# Nanobody substitutions against ribonuclease HII

Target, ribonuclease HII from Actinomycetota (possibly one domain): MASSRKGKPRATDGSGALFTHDLGLDCDLVAGADEAGRGCLAGPIVAAAVLLDRACLESEGNGRLSGIGDSKKLTAKARERLYPEVLTCAVRVVVVMRSARYIDAHGLHVSNIECLAKAIEGLGAGPEAVTLVDGFALKDCQVPHRKLVKGDNTSAAVAAASVIAKVTRDRCMARAGIQYEGYGFEGHKGYASPGHRDAIRLLGPSPIHRLSFDSDAYAA

Starting nanobody, numbered sequentially: QVQLQESGGGLVQAGGSLRLSCAASERLDDSWVVGWFRQAPGREREFLAQIRWADDNTYYAESVKDRTTISRDNAKNTVYLEMNNLNADDTGIYFCAALNRRISYPGGPEIYWGQGTQVTVSS

In silico complex, binder last:
Amino acid sequence: MASSRKGKPRATDGSGALFTHDLGLDCDLVAGADEAGRGCLAGPIVAAAVLLDRACLESEGNGRLSGIGDSKKLTAKARERLYPEVLTCAVRVVVVMRSARYIDAHGLHVSNIECLAKAIEGLGAGPEAVTLVDGFALKDCQVPHRKLVKGDNTSAAVAAASVIAKVTRDRCMARAGIQYEGYGFEGHKGYASPGHRDAIRLLGPSPIHRLSFDSDAYAA
Amino acid sequence: QVQLQESGGGLVQAGGSLRLSCAASERLDDSWVVGWFRQAPGREREFLAQIRWADDNTYYAESVKDRTTISRDNAKNTVYLEMNNLNADDTGIYFCAALNRRISYPGGPEIYWGQGTQVTVSS
């Protein structure tokens, strides 16, 4: 064949392009990894890795995983719908977390890279899988992988990982809001906001606040 | 719904003292923390002091801790802020704020603010 035209999704939602991308990798297994909570004043960093097979990639973009994409751009309802569907469709899912205290002791970047590396290592995929990591090359990781900039807008496997990481972290923060009352963790998920900073000043930082972060809320 | 009313502001000479009051419209219990903030012209709101209703535990901003006292009168449902040795940098609107630690809200913490009382320090 002198040339071929790569297929684009036609008259479908944006998630179709994500599945087309992964199908184009010419492999039977695609793994994706992403994290949530890197920029928060409080709570854990959470990484997730998701392994999808070709059968899932061929069929579920218009089925169980319809509408999947960048977890930050999905509504909370959409993420909650997709979360169990990813668990059902995926060959395997791994979640790795690091606490605020760990981040304070070891550094944010180190904690982030470690979480992502352990997540893809935990998938146990063989050399026949292509592994995509959102935004980071993991220098000390034994699993072959590719950095994918804005991977949650490019790859179905990375988008699935983004949903798992985000929902897992959001649920941790909702539970934290019950345990550490008054900070509003159930709403802002530990991110900075005027109300969050004022609550830190009125209540003092909680045990899950990242004291190593440079925030004017801690200047009291 | 708690409403907070500050009083005791006004014009104060440099080197003088202030005593502000914050009256709450409802009786406060052990779940409440009450604090004082101020806002100088053109600046962001600044934390000064807080008191925990349960045990009178207090905490002060480093910038004012050596000349500031927060206290309460449980019978009057009132919190006080005393600050000595005032200077021009203490000019601003002083706000009382209260937070009930047991109120759960999906949109974030619910902090009740007073309308503020003006303190002006002149030389």

All structures and binding changes here are computed, and none is confirmed by measurement.

## p.Gln50Thr + p.Pro106Gly

Binder Gln50 (CDR2) rests against target Leu202 and hydrogen-bonds to its backbone, while Pro106 (CDR3) grazes target Glu186 and Gly187. What do threonine and glycine change?

Result: Predicted affinity increases greatly, making this the working design. Thr50 keeps both interactions, and binder Arg101 gains a backbone hydrogen bond with target Gly182. A snugger threonine or a more flexible loop could be responsible.

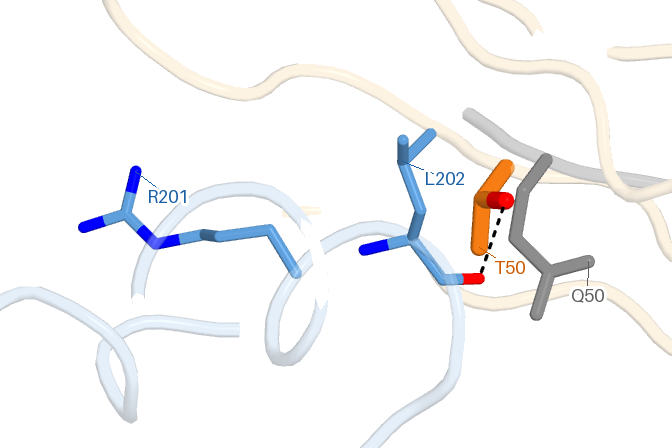
Binder p.Gln50Thr, old side chain gray and new orange, with target Arg201 and Leu202 in blue. The close-ups each come from a single predicted structure, whose polar contacts are dashed; some don't hold up in repeat predictions, and the text doesn't count them.

## p.Ala97Gly + p.Arg102Ser

In CDR3, Ala97 brushes target Leu202, and Arg102 brushes target Glu181. What if both shrink?

Result: The variant underperforms in silico and is dropped. Both faint contacts persist, leaving the decline unexplained.

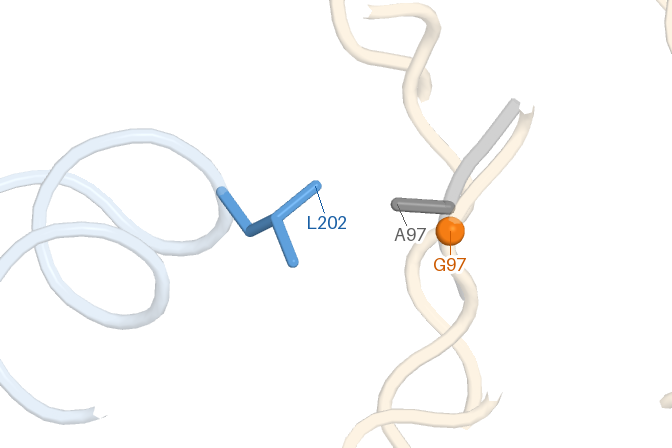
Binder p.Ala97Gly beside target Leu202.

## p.Thr50Asp + p.Gly108Ala

Binder Thr50 hydrogen-bonds to target Leu202, and Gly108 (CDR3) skims target Gly184, Gly187 and His188. How do aspartate and alanine compare?

Result: They rank far lower and are discarded. Asp50 touches Leu202 without the bond, Ala108 skims only Gly184, and binder Val33 loses its packing against Leu202. Burying a charge that cannot donate a hydrogen bond is probably costly.

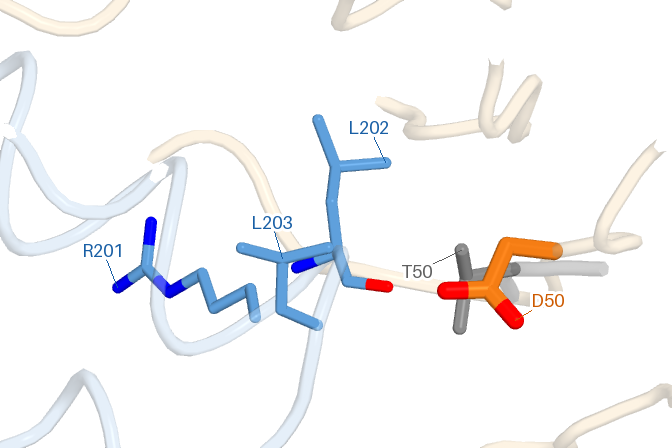
Binder p.Thr50Asp with target Arg201 to Leu203.

## p.Tyr59Arg + p.Arg102Lys

Binder Tyr59 (CDR2) and Arg102 only just reach target Leu203 and Glu181, respectively. What follows from arginine and lysine?

Result: The predicted effect is positive, and both join the working design. Arg59 hydrogen-bonds to the target backbone at Arg201 and lies against Gly204, while Lys102 forms a salt bridge with Glu181. Either new polar link may contribute.

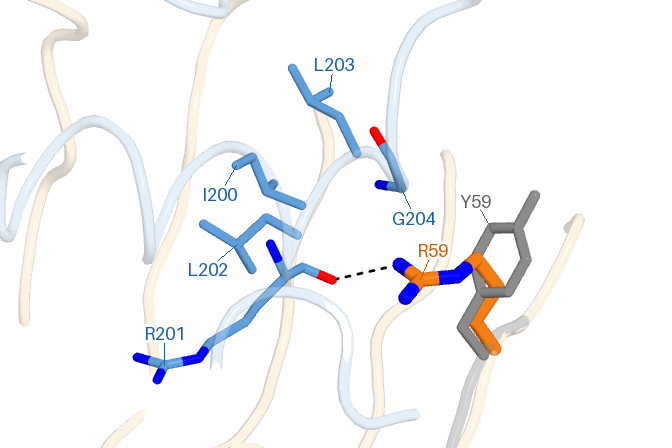
Binder p.Tyr59Arg with target Ile200 to Gly204.

## p.Thr50Gln + p.Arg59Tyr

Binder Thr50 and Arg59 bond to the target backbone at Leu202 and Arg201. What happens when both revert?

Result: Predicted affinity decreases sharply, so the working design stands. Gln50 keeps its bond but loses packing, Tyr59 bonds to target Ala220 instead, and binder Arg101 stops packing against target Gly182. The grip around Leu202 seems to loosen.

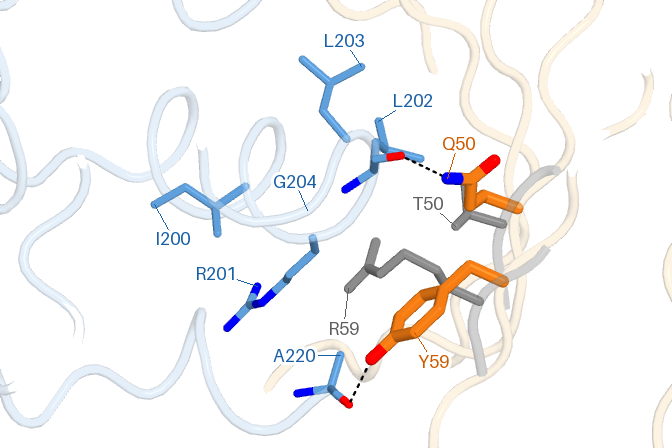
Binder p.Thr50Gln + p.Arg59Tyr with target Ile200 to Gly204 and Ala220.

## p.Gly35Phe + p.Arg59Asp

Binder Gly35 (CDR1) grazes target Leu202, and Arg59 engages target Arg201 and Gly204. How do a ring and an acid fare?

Result: This step is computed to be highly unfavorable and is rejected. No reliable binding pose emerges. Phenylalanine may crowd Leu202, and aspartate may be a poor partner for backbone carbonyls at the helix end.

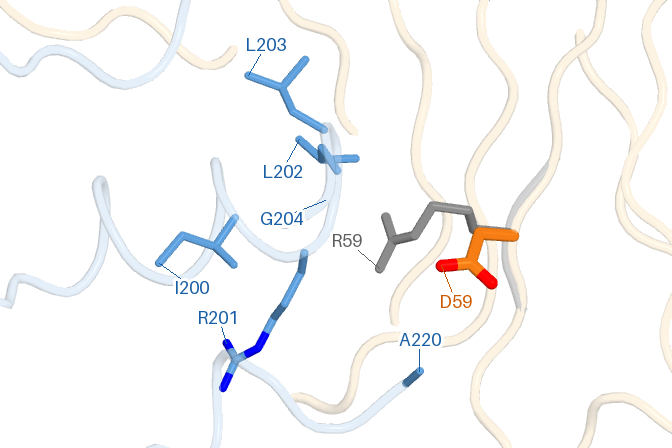
Binder p.Arg59Asp, overlaid on the earlier pose, with target Ile200 to Gly204 and Ala220.

## p.Leu99Tyr + p.Arg101Phe

In CDR3, Leu99 nestles against target Ala199, Leu202 and Leu203, and Arg101 against target Glu181, Gly182 and Leu203. What if both become aromatic?

Result: The pair ranks far lower and is set aside. Its placement is uncertain, but rigid rings may not fit this closely packed patch.

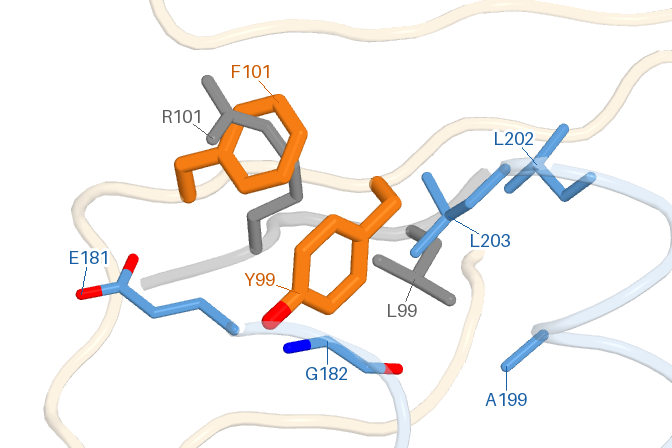
Binder p.Leu99Tyr + p.Arg101Phe with target Glu181, Gly182, Ala199, Leu202 and Leu203.

## p.Arg59Tyr + p.Ser104Gly

Binder Arg59 hydrogen-bonds to target Arg201, and Ser104 (CDR3) to target Glu186. What do tyrosine and glycine do here?

Result: The predicted effect is negative, and neither is kept. Tyr59 merely brushes target Ala220, as Gly104 does Glu186, so the missing bonds are a plausible cause. The steeper fall with p.Thr50Gln + p.Arg59Tyr suggests that Thr50 matters too.

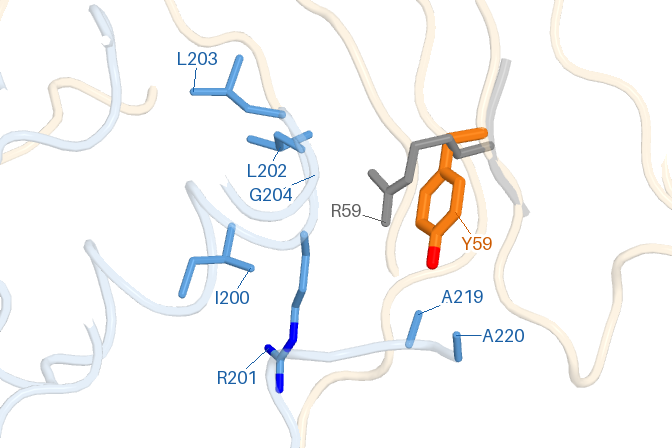
Binder p.Arg59Tyr with target Ile200 to Gly204, Ala219 and Ala220.

## p.Arg101Tyr + p.Gly108Tyr

Binder Arg101 spans target Glu181, Gly182 and Leu203, while Gly108 skims target Gly184 and His188. How do two tyrosines perform?

Result: They underperform in silico, leaving the working design unchanged. Tyr101 retains the backbone bond to Gly182 but not the packing there, and Tyr108 meets target Gly187. Binder Lys102 loses its salt bridge and packing with Glu181. These losses may outweigh the added contact.

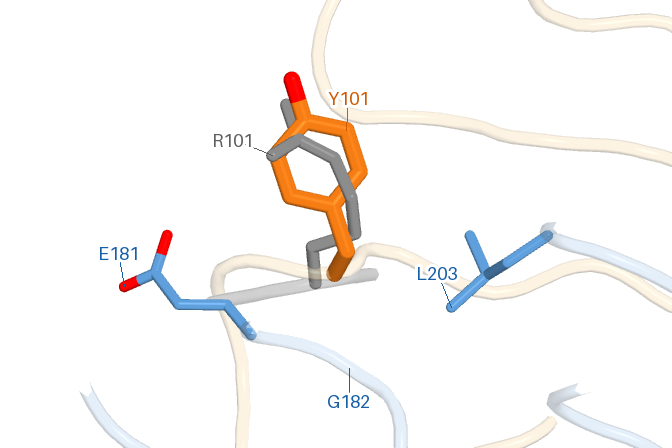
Binder p.Arg101Tyr with target Glu181, Gly182 and Leu203.

## p.Asn100Val + p.Ile103Leu

Neither Asn100 nor Ile103 in CDR3 touches the target consistently. Do valine and leucine make a difference?

Result: The variant outperforms the working design in silico and replaces it. Leu103 settles against target Gly177, Ile178 and Glu186, Val100 grazes target Gly182, and binder Pro109 gains packing with target Gly184. Broader nonpolar contact may compensate for the Lys102 salt bridge, which disappears.

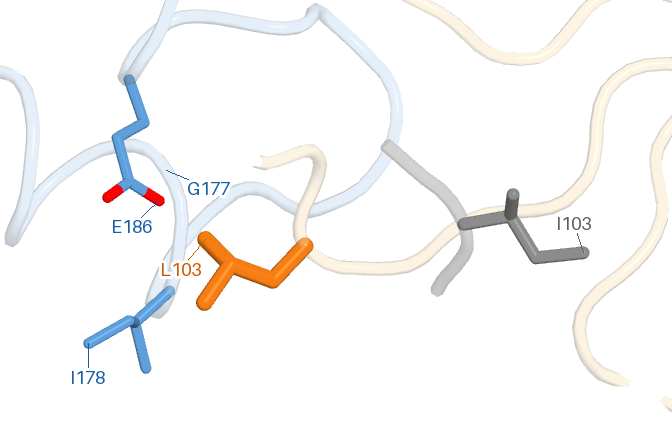
Binder p.Ile103Leu, the old binder overlaid on the new pose, with target Gly177, Ile178 and Glu186.

## p.Lys102Arg + p.Gly106Pro

Binder Lys102 now lightly contacts target Glu181 and Gly182, as Gly106 does target Gly187. What if the starting residues return?

Result: Predicted affinity is about level, and the working design stays. Arg102 and Pro106 make the same faint contacts. This hints that Thr50 and Arg59 drive the earlier gains, though no step isolates them.

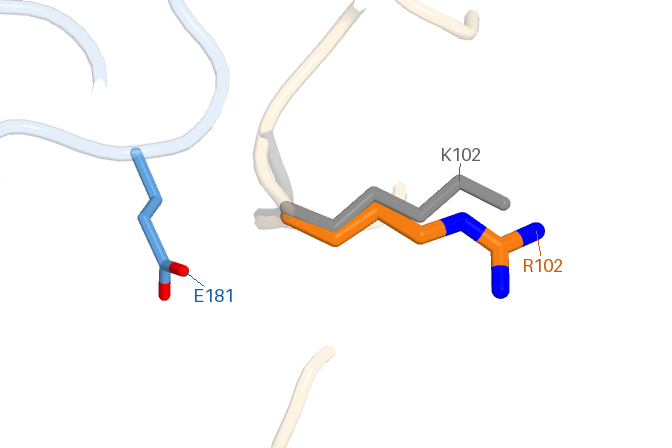
Binder p.Lys102Arg beside target Glu181.

## p.Gly35Thr + p.Pro109Gln

Binder Gly35 borders target Leu202, and Pro109 (CDR3) sits against target Tyr183, Gly184, Gly195 and Ala199. What comes of larger, polar residues?

Result: The predicted effect is strongly negative, so both are dropped. The complex cannot be modelled with confidence. Threonine may crowd the interface, or glutamine may sacrifice proline's compact fit and rigidity.

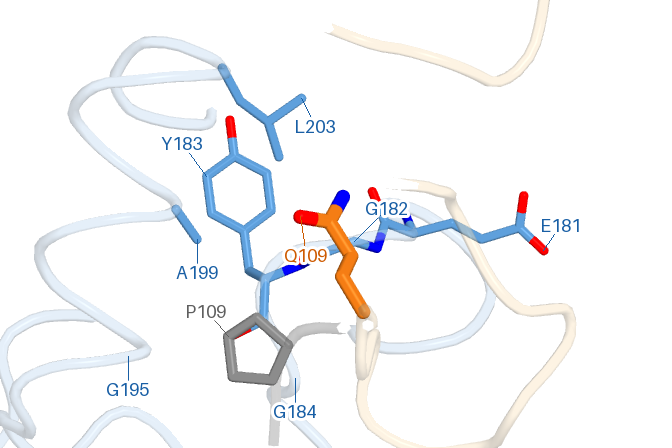
Binder p.Pro109Gln, overlaid on the earlier pose, with target residues including Tyr183, Gly184, Gly195 and Ala199.

## p.Arg59Leu + p.Ile111Asp

Binder Arg59 bonds to target Arg201, while Ile111 (CDR3) leans on target Asp198 and Leu202. Where do leucine and aspartate rank?

Result: They rank far lower, yield no dependable pose and are not adopted. Leucine's side chain cannot hydrogen-bond, and Asp111 would probably repel Asp198 while leaving Leu202 less covered.

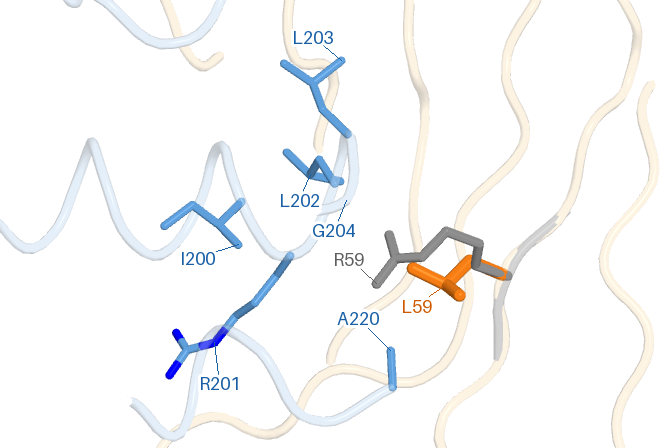
Binder p.Arg59Leu, overlaid on the earlier pose, with target Ile200 to Gly204 and Ala220.

## p.Arg101Ile + p.Leu103Ile

Binder Arg101 contacts target Glu181, Gly182 and Leu203, and Leu103 contacts target Gly177, Ile178 and Glu186. What does isoleucine do at both positions?

Result: The step is computed to be roughly neutral and is not carried forward. Ile101 keeps Glu181 and Leu203, and Ile103 meets Ile178 and Glu181. Binder Lys102 gains a backbone bond to Gly182, perhaps offsetting packing lost by binder Leu99 and Pro109.

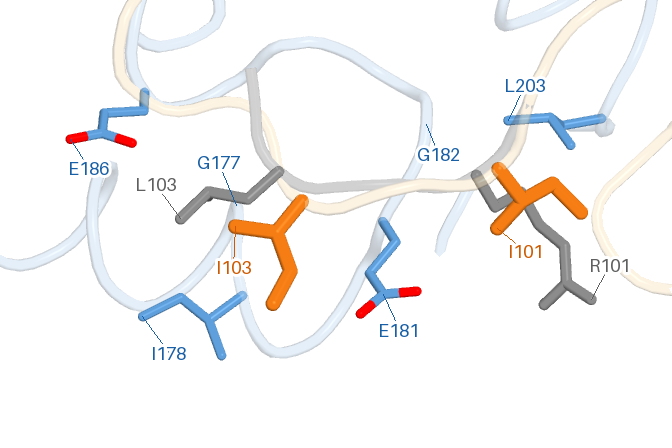
Binder p.Arg101Ile + p.Leu103Ile with target Gly177, Ile178, Glu181, Gly182, Glu186 and Leu203.

## Which design ranks highest?

The best carries p.Gln50Thr + p.Tyr59Arg + p.Asn100Val + p.Arg102Lys + p.Ile103Leu + p.Pro106Gly. It far outperforms the start in silico, with a confidently modelled interface.

Its sequence: QVQLQESGGGLVQAGGSLRLSCAASERLDDSWVVGWFRQAPGREREFLATIRWADDNTRYAESVKDRTTISRDNAKNTVYLEMNNLNADDTGIYFCAALVRKLSYGGGPEIYWGQGTQVTVSS

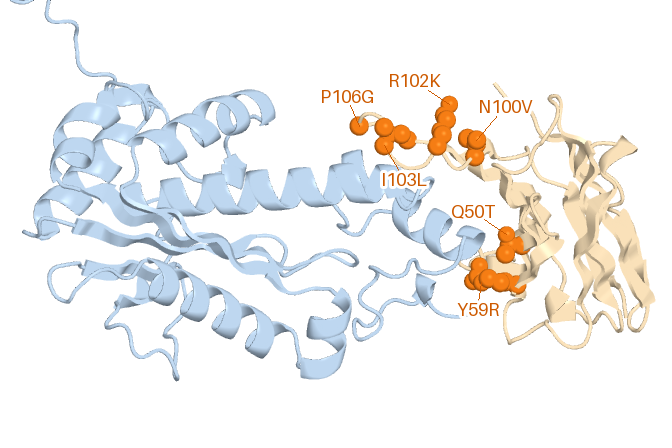
The final complex, target pale blue and binder pale orange, with substituted side chains as orange spheres.

## What does this target want from a binder?

The predictions favor nonpolar cover over target Leu202 and Leu203, supplied by binder Val33, Phe37, Leu99 and Ile111, with hydrogen-bond donors Thr50 and Arg59 reaching the adjacent target backbone. In CDR3, they favor compact Pro109 against target Tyr183 and an aliphatic residue at 103 near target Ile178, alongside Val100. Framework Arg45 and Trp113 meet target Asp198 through a salt bridge and packing.

They disfavor acids at binder positions 50, 59 and 111, aromatics at 59, 99 and 101, and enlarging Gly35 or Gly108. Because the substitutions come in pairs, each single-position preference remains an inference.